The target is a DUF6916 domain-containing protein from Azospirillaceae: MLTYEAAKAVEGSAFTIQAGAGPTLPLTLVEVQLGRCRTPPPGLPQPFSLYLKGTPRVMCPQGTYVLENGTLGRLEVFVVPVGDDPETGEFLYQVIFN

The starting design is an 84-residue minibinder: SSKFKPLESVNEFYKDESTGELVDKIVKRVIKGKKGVTKKQLLKEMKKKGVDLSFSELLQLAASKINIKYGENYSVNEVLEELQ

Backbone model:
């Protein structure tokens, strides 16, 4: 299980995203944000979100993908496009944990 | 790091308008309380409509929409609690 601390340690780093046998595309982890509950009850995991920016003009639709990162390894997670950068055409994605 | 403009809607990417309708009902429940769908009603509608997402994936999508639209940071479990 990925933790907030492990994710925060790699903020700014490169990821790749792949759906099934599709192409591997680069992402950058631009922010790791704590969830609403900053001090969860004992035994419950800390909620947090990843924000990742993607390839210009190429949008990954919502869905489950494999993300890979040199430090964190392989993660299979549900990814949601939530924004875009009008200057670059890059899309922003959110992944929610816990 | 918020140079990104929020997407106005994710309906273009749902591939299924039924998914978008359910997400909007979840958002309404979380934001407006009693005006939205309960968990039991949601599960029935997912089955009836043949939604192509798991329950957890649907809640993640709804949380993402809430977080971007309202500047919040709901987790899946917090959305789930609002549906109970």
């Amino acid at each position: 299980m990925l933790t907030y601390e492990a994710a925060k340690a790699v903020e700014g780093s490169a990821f790749t995203i792949q759906a099934g046998a599709g192409p591997t595309l680069p992402l950058t982890l631009v922010e790791v944000q704590l969830g609403r509950c900053r001090t969860p009850p004992p035994g419950l995991p800390q909620p947090f979100s990843l924000y990742l920016k993607g390839t210009p003009r190429v949008m990954c639709p919502q869905g489950t993908y494999v993300l890979e990162n040199g430090t964190l390894g392989r993660l299979e997670v549900f990814v949601v496009p939530v924004g875009d950068d009008p200057e670059t055409g890059e899309f922003l994605y959110q992944v929610i944990f816990n | 790091s918020s140079k990104f403009k929020p997407l106005e809607s994710v309906n273009e990417f749902y591939k299924d308008e039924s998914t978008g309708e359910l997400v909007d009902k979840i958002v309404k429940r979380v934001i407006k309380g009693k005006k939205g769908v309960t968990k039991k009603q949601l599960l029935k509608e997912m089955k009836k409509k043949g939604v192509d997402l798991s329950f957890s994936e649907l809640l993640q999508l709804a949380a993402s929409k809430i977080n971007i639209k309202y500047g919040e940071n709901y987790s899946v479990n917090e959305v789930l609690e609002e549906l109970q």

The site lies largely on the target's strands, where F78, V80, V82 and L92 offer nonpolar surface, with polar Q62, Q94 and R36 around them. The binder lays its third helix across F78, V80 and V82. Its N-terminal loop runs beside target residues 81 to 85, and the loop after helix 3 meets target R36.

All structures and outcomes here are computed, and none comes from experiment. Each variant is compared with the reference, the best design so far, which is initially the starting design.

## Position 57, proline

What happens when E57P places a proline in the binder's helix 3?

The variant is far inferior by the score. Binder E57 hydrogen bonds to target T64 and packs against target F78, whereas the variant has no reliably predicted binding mode. Proline lacks a backbone NH and restricts backbone geometry, so it may distort the helix that crosses the site.

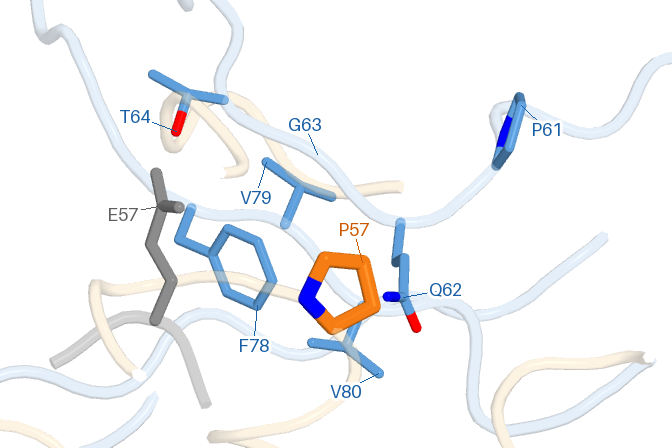
E57P laid onto the earlier design's pose near target T64 and F78, with the old side chain gray, the new one orange and target residues blue. In every panel, a dashed line is a polar contact in that particular model; only those that persist from model to model count as bonds in the text.

## Position 64, leucine

How does S64L, also in helix 3, compare?

By the score it is far inferior. Binder S64 sits against target V80 and hydrogen bonds to target Q94; with leucine, the complex cannot be modelled with confidence. Leucine could suit a valine neighbor chemically, but there is probably too little room for it between helix and strand.

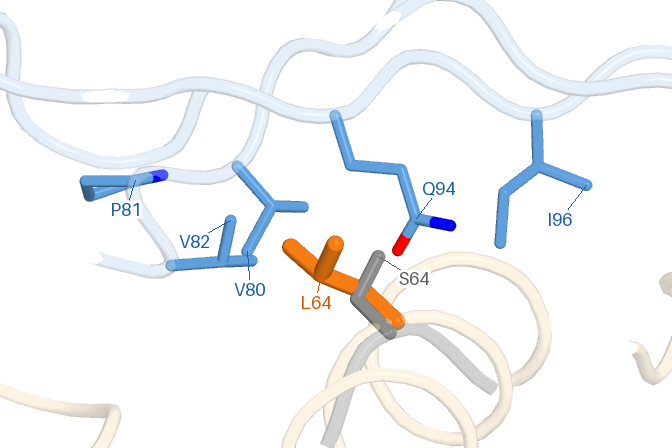
S64L laid onto the earlier design's pose, beside target V80, Q94 and I96.

## Position 57, aspartate

What comes of shortening the binder's glutamate with E57D?

The score is essentially unchanged, and the reference stays. Aspartate keeps the negative charge and the contact with target F78 but loses the hydrogen bond to target T64, which therefore seems dispensable.

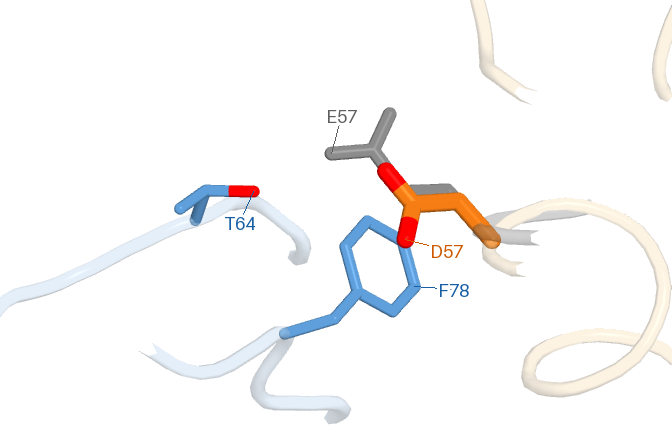
E57D with target T64 and F78.

## Position 74, phenylalanine

What does Y74F do in the loop after helix 3?

It scores level with the reference and is not kept. Either ring rests against target R36, as aromatic groups often do against arginine, so the hydroxyl appears to add little. Binder S75 loses its hydrogen bond to the backbone of target N98 at no evident cost.

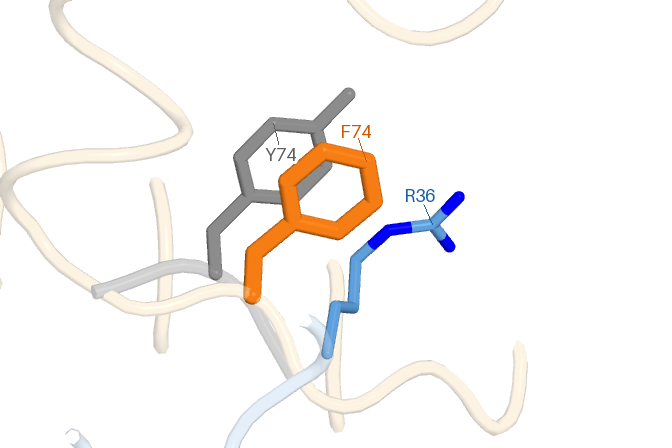
Y74F beside target R36.

## Positions 4 and 13

How does the binder fare with the loop mutations F4Y/F13G?

The pair ties with the reference, which stays. Binder F4 lies among target K53, D84, D85, E90 and L92. Tyrosine retains D84, D85 and L92, so a similar ring seems acceptable. Binder F13 only grazes target Q62 and P81, and glycine grazes Q62 alone. Both mutations may be mild, although opposing effects could cancel.

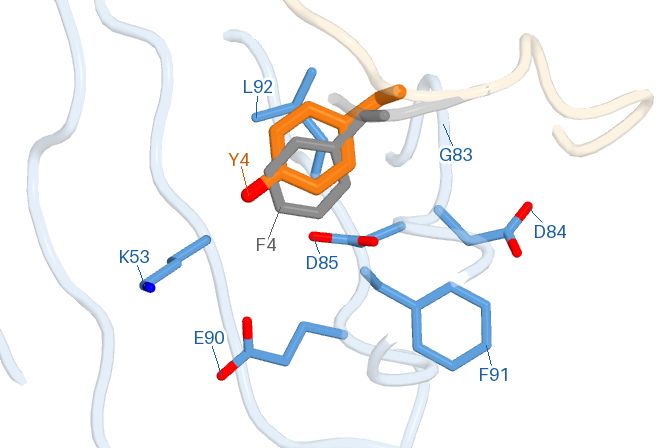
F4Y with target K53, D84, D85, E90 and L92.

## Positions 4 and 63

What if the pair is F4Y/A63S?

This variant is far inferior by the score and yields no trustworthy placement on the target. Binder A63, in helix 3, only brushes target I96, so its contacts explain little. Since F4Y is tolerated alongside F13G, suspicion falls on serine, which favors helices less than alanine does, but A63S is never tested alone.

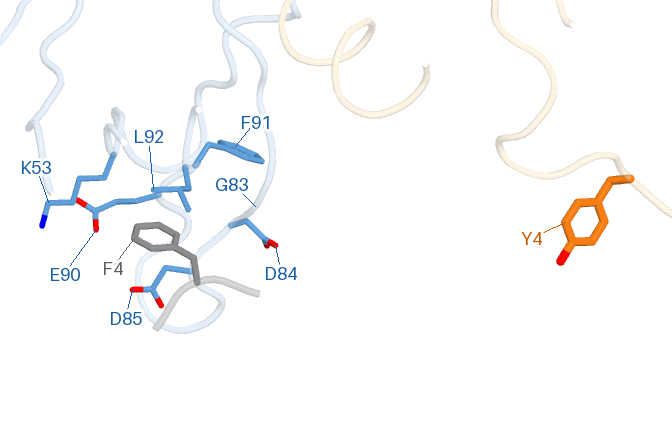
F4Y laid onto the earlier design's pose, among target K53, D84, D85 and L92.

## Position 13, methionine

What follows from F13M on its own?

The variant is superior by the score and becomes the reference. Binder M13 lightly touches target V80 and V82 as well as the Q62 and P81 that phenylalanine reaches. A flexible nonpolar chain may settle more easily along this strand, though such faint contacts hardly account for the gain.

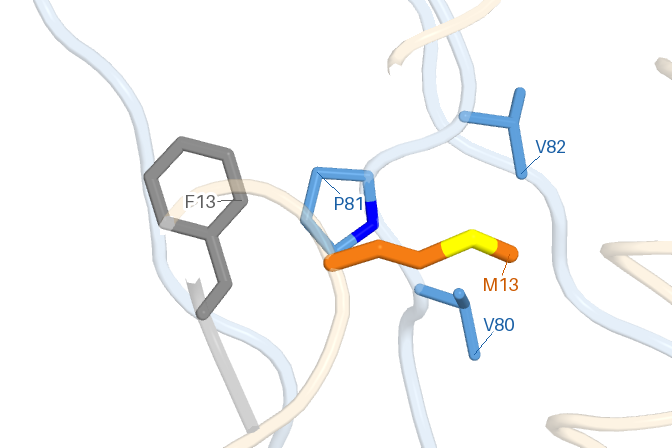
F13M near target V80, P81 and V82, with the old binder laid onto the new pose.

## Positions 14 and 74

Where does Y14W/Y74R stand against the reference, which now carries M13?

It is far inferior by the score. Binder Y14 skims target Q62, and tryptophan presses more fully against it. In this reference, binder Y74 both packs against and hydrogen bonds to target R36; arginine instead brings positive charge close to positive charge. Repulsion is a plausible cause, but the larger ring at 14 could also contribute.

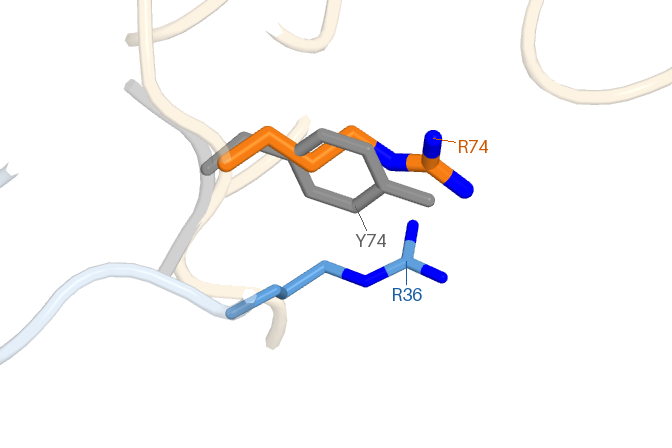
Y74R next to target R36.

## Positions 53 and 64

What is the effect of L53Q/S64A?

Superior by the score, this variant becomes the reference. In the loop before helix 3, binder Q53 trades leucine's packing on target F78 for a hydrogen bond to target Q62. Binder A64 still sits on target V80 and hydrogen bonds to target Q94 through its backbone. Binder N67 also gains a hydrogen bond to Q94, and binder E78 gains one to the backbone of target C37.

Alanine is small and helix-friendly, consistent with the tight space inferred from S64L. Neither mutation is isolated, however, so the credit belongs to the pair.

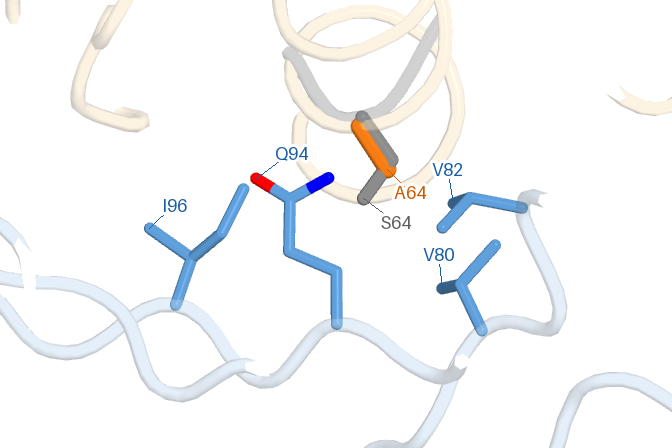
S64A with target V80, V82, Q94 and I96.

## Position 4, lysine

With M13, Q53 and A64 in place, what does F4K do near the target's acidic residues?

The score rates it inferior. Binder F4 here contacts target K53, D84, D85, E90, F91 and L92, while lysine keeps only L92 and forms no salt bridge. Neighboring binder K5 loses its backbone hydrogen bond with target D84 and its contact with target P86. The ring seems to hold this loop in place in a way that positive charge cannot.

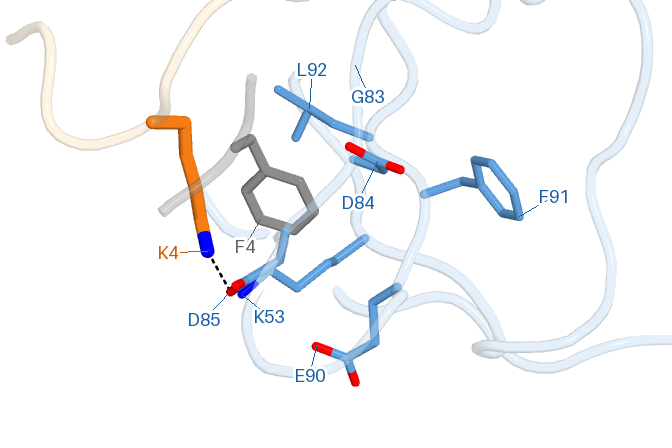
F4K among target K53, D84, D85, E90, F91 and L92.

## Position 57, lysine

How does the charge reversal E57K turn out?

It is inferior by the score. Lysine packs against target F78 just as glutamate does, and the reference already lacks the bond to target T64. What disappears is the hydrogen bond from binder Q53 to target Q62. Since aspartate is tolerated at 57, negative charge may help maintain the local arrangement.

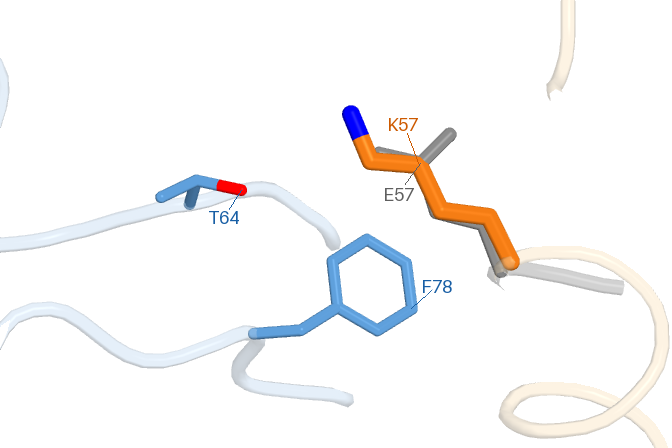
E57K with target T64 and F78.

## Positions 61 and 68

What results from L61N/I68V, both in helix 3?

The variant is inferior by the score. Binder L61 spans target Q62, F78 and V80; asparagine adds a hydrogen bond to Q62 but gives up V80. At binder position 68, the smaller valine still meets target V82, and binder A64 gains contact with target Q94. Thinner nonpolar coverage probably outweighs these additions, though the cost cannot be divided between the mutations.

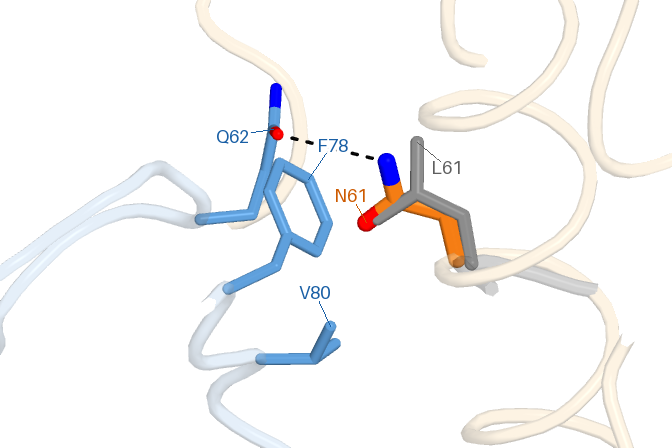
L61N with target Q62, F78 and V80.

## Position 14, leucine

What does Y14L do at the edge of the interface?

By the score, it is far inferior. Tyrosine and leucine alike make only glancing contact with target Q62, so direct contacts do not explain the drop. Elsewhere, binder Q53 and A64 lose their hydrogen bonds to target Q62 and Q94, while binder S75 gains one to the backbone of target N98. Tyrosine may support the binder's shape, which also cautions against blaming the Y14W/Y74R result on arginine alone.

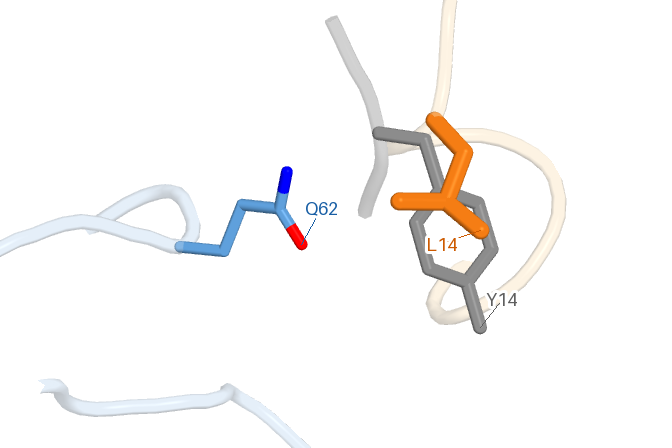
Y14L near target Q62.

## Position 4, leucine

What about F4L, which keeps the binder's side chain nonpolar?

This variant is inferior by the score. Like lysine, leucine retains only target L92 from phenylalanine's broad set of neighbors. Together with the tolerated tyrosine, this suggests that the position needs a wide, flat ring and that nonpolar character is not enough.

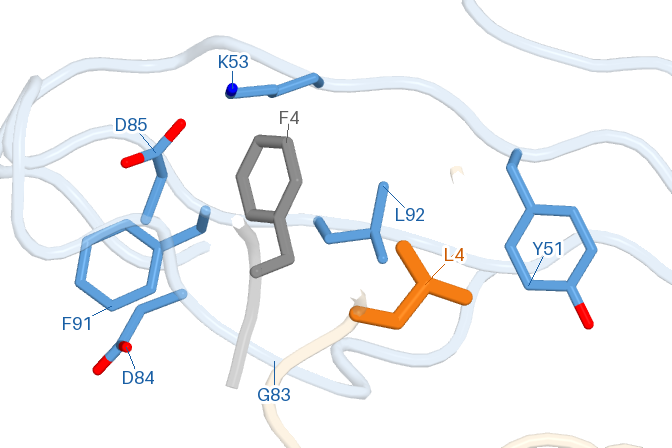
F4L with target K53, D84, D85, F91 and L92.

## Position 68, phenylalanine

How does I68F in helix 3 compare with the reference?

It is superior by the score and is carried forward. Binder I68 rests on target V82, and phenylalanine keeps that contact while extending to target L92. The added nonpolar coverage likely explains the gain, which comes even though binder E78 loses its hydrogen bond to the backbone of target C37.

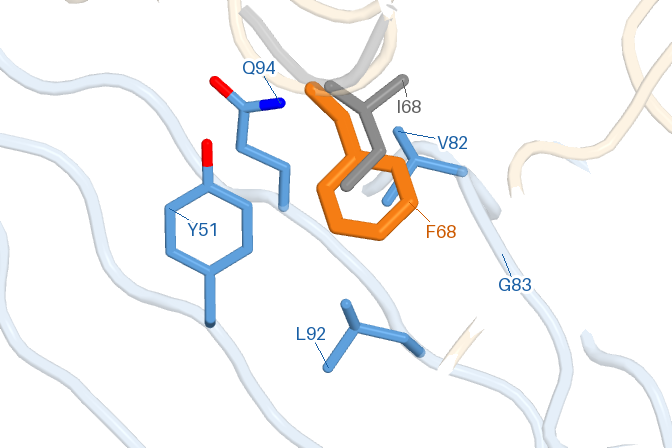
I68F with target Y51, V82, L92 and Q94.

## Positions 68 and 76

What happens with F68I/V76Y?

The score marks it inferior. Isoleucine at binder position 68 keeps target V82 but loses L92. In helix 4, binder V76 just reaches target I96, and tyrosine also brushes target N98. Binder S75 and N77 gain hydrogen bonds to the backbone of N98, and binder E78 gains one to that of target R36, while binder N73 loses its bond to target Q33. Undoing the favorable I68F is the likely cause, and any benefit from V76Y is too small to compensate.

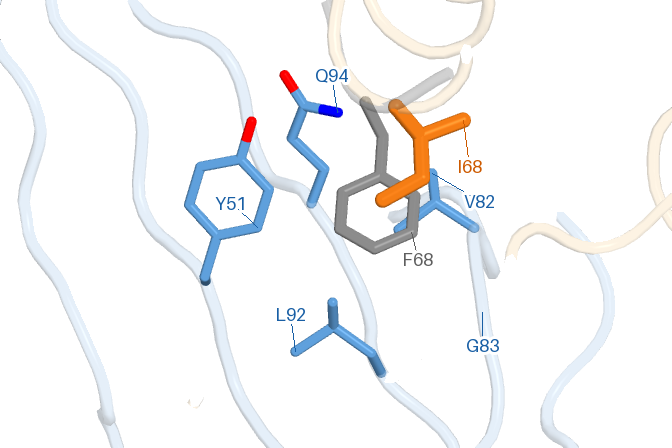
F68I with target Y51, V82, L92 and Q94.

## The design and its target

The best design carries F13M/L53Q/S64A/I68F. It is far superior to the start by the score, and its interface is predicted with confidence.

Its sequence is: SSKFKPLESVNEMYKDESTGELVDKIVKRVIKGKKGVTKKQLLKEMKKKGVDQSFSELLQLAAAKINFKYGENYSVNEVLEELQ

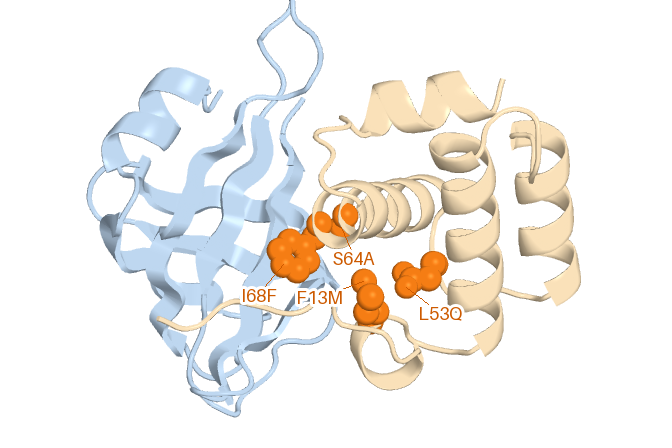
The whole final complex, with the target pale blue, the binder pale orange and side chains that differ from the start as orange spheres.

The predictions favor broad nonpolar coverage of target F78, V80, V82 and L92. That means an aromatic ring at binder position 4, phenylalanine at 68, and probably leucine at 61. Binder position 64 should stay small, with alanine favored together with a glutamine at 53 that hydrogen bonds to target Q62. Backbone hydrogen bonds from binder K5, L7 and N73 to target D84, V82 and R36 secure the flanking loops in the model.

Around this core, the predictions favor an acidic binder residue at 57, an aromatic one at 74 against target R36, methionine at 13 and tyrosine at 14. They argue against proline or lysine at 57, bulk at 64, and leucine at 14 or in place of the ring at 4, where lysine also scores poorly. On weaker evidence from paired mutations, they discourage serine at 63, arginine at 74 and trading nonpolar packing for extra hydrogen bonds.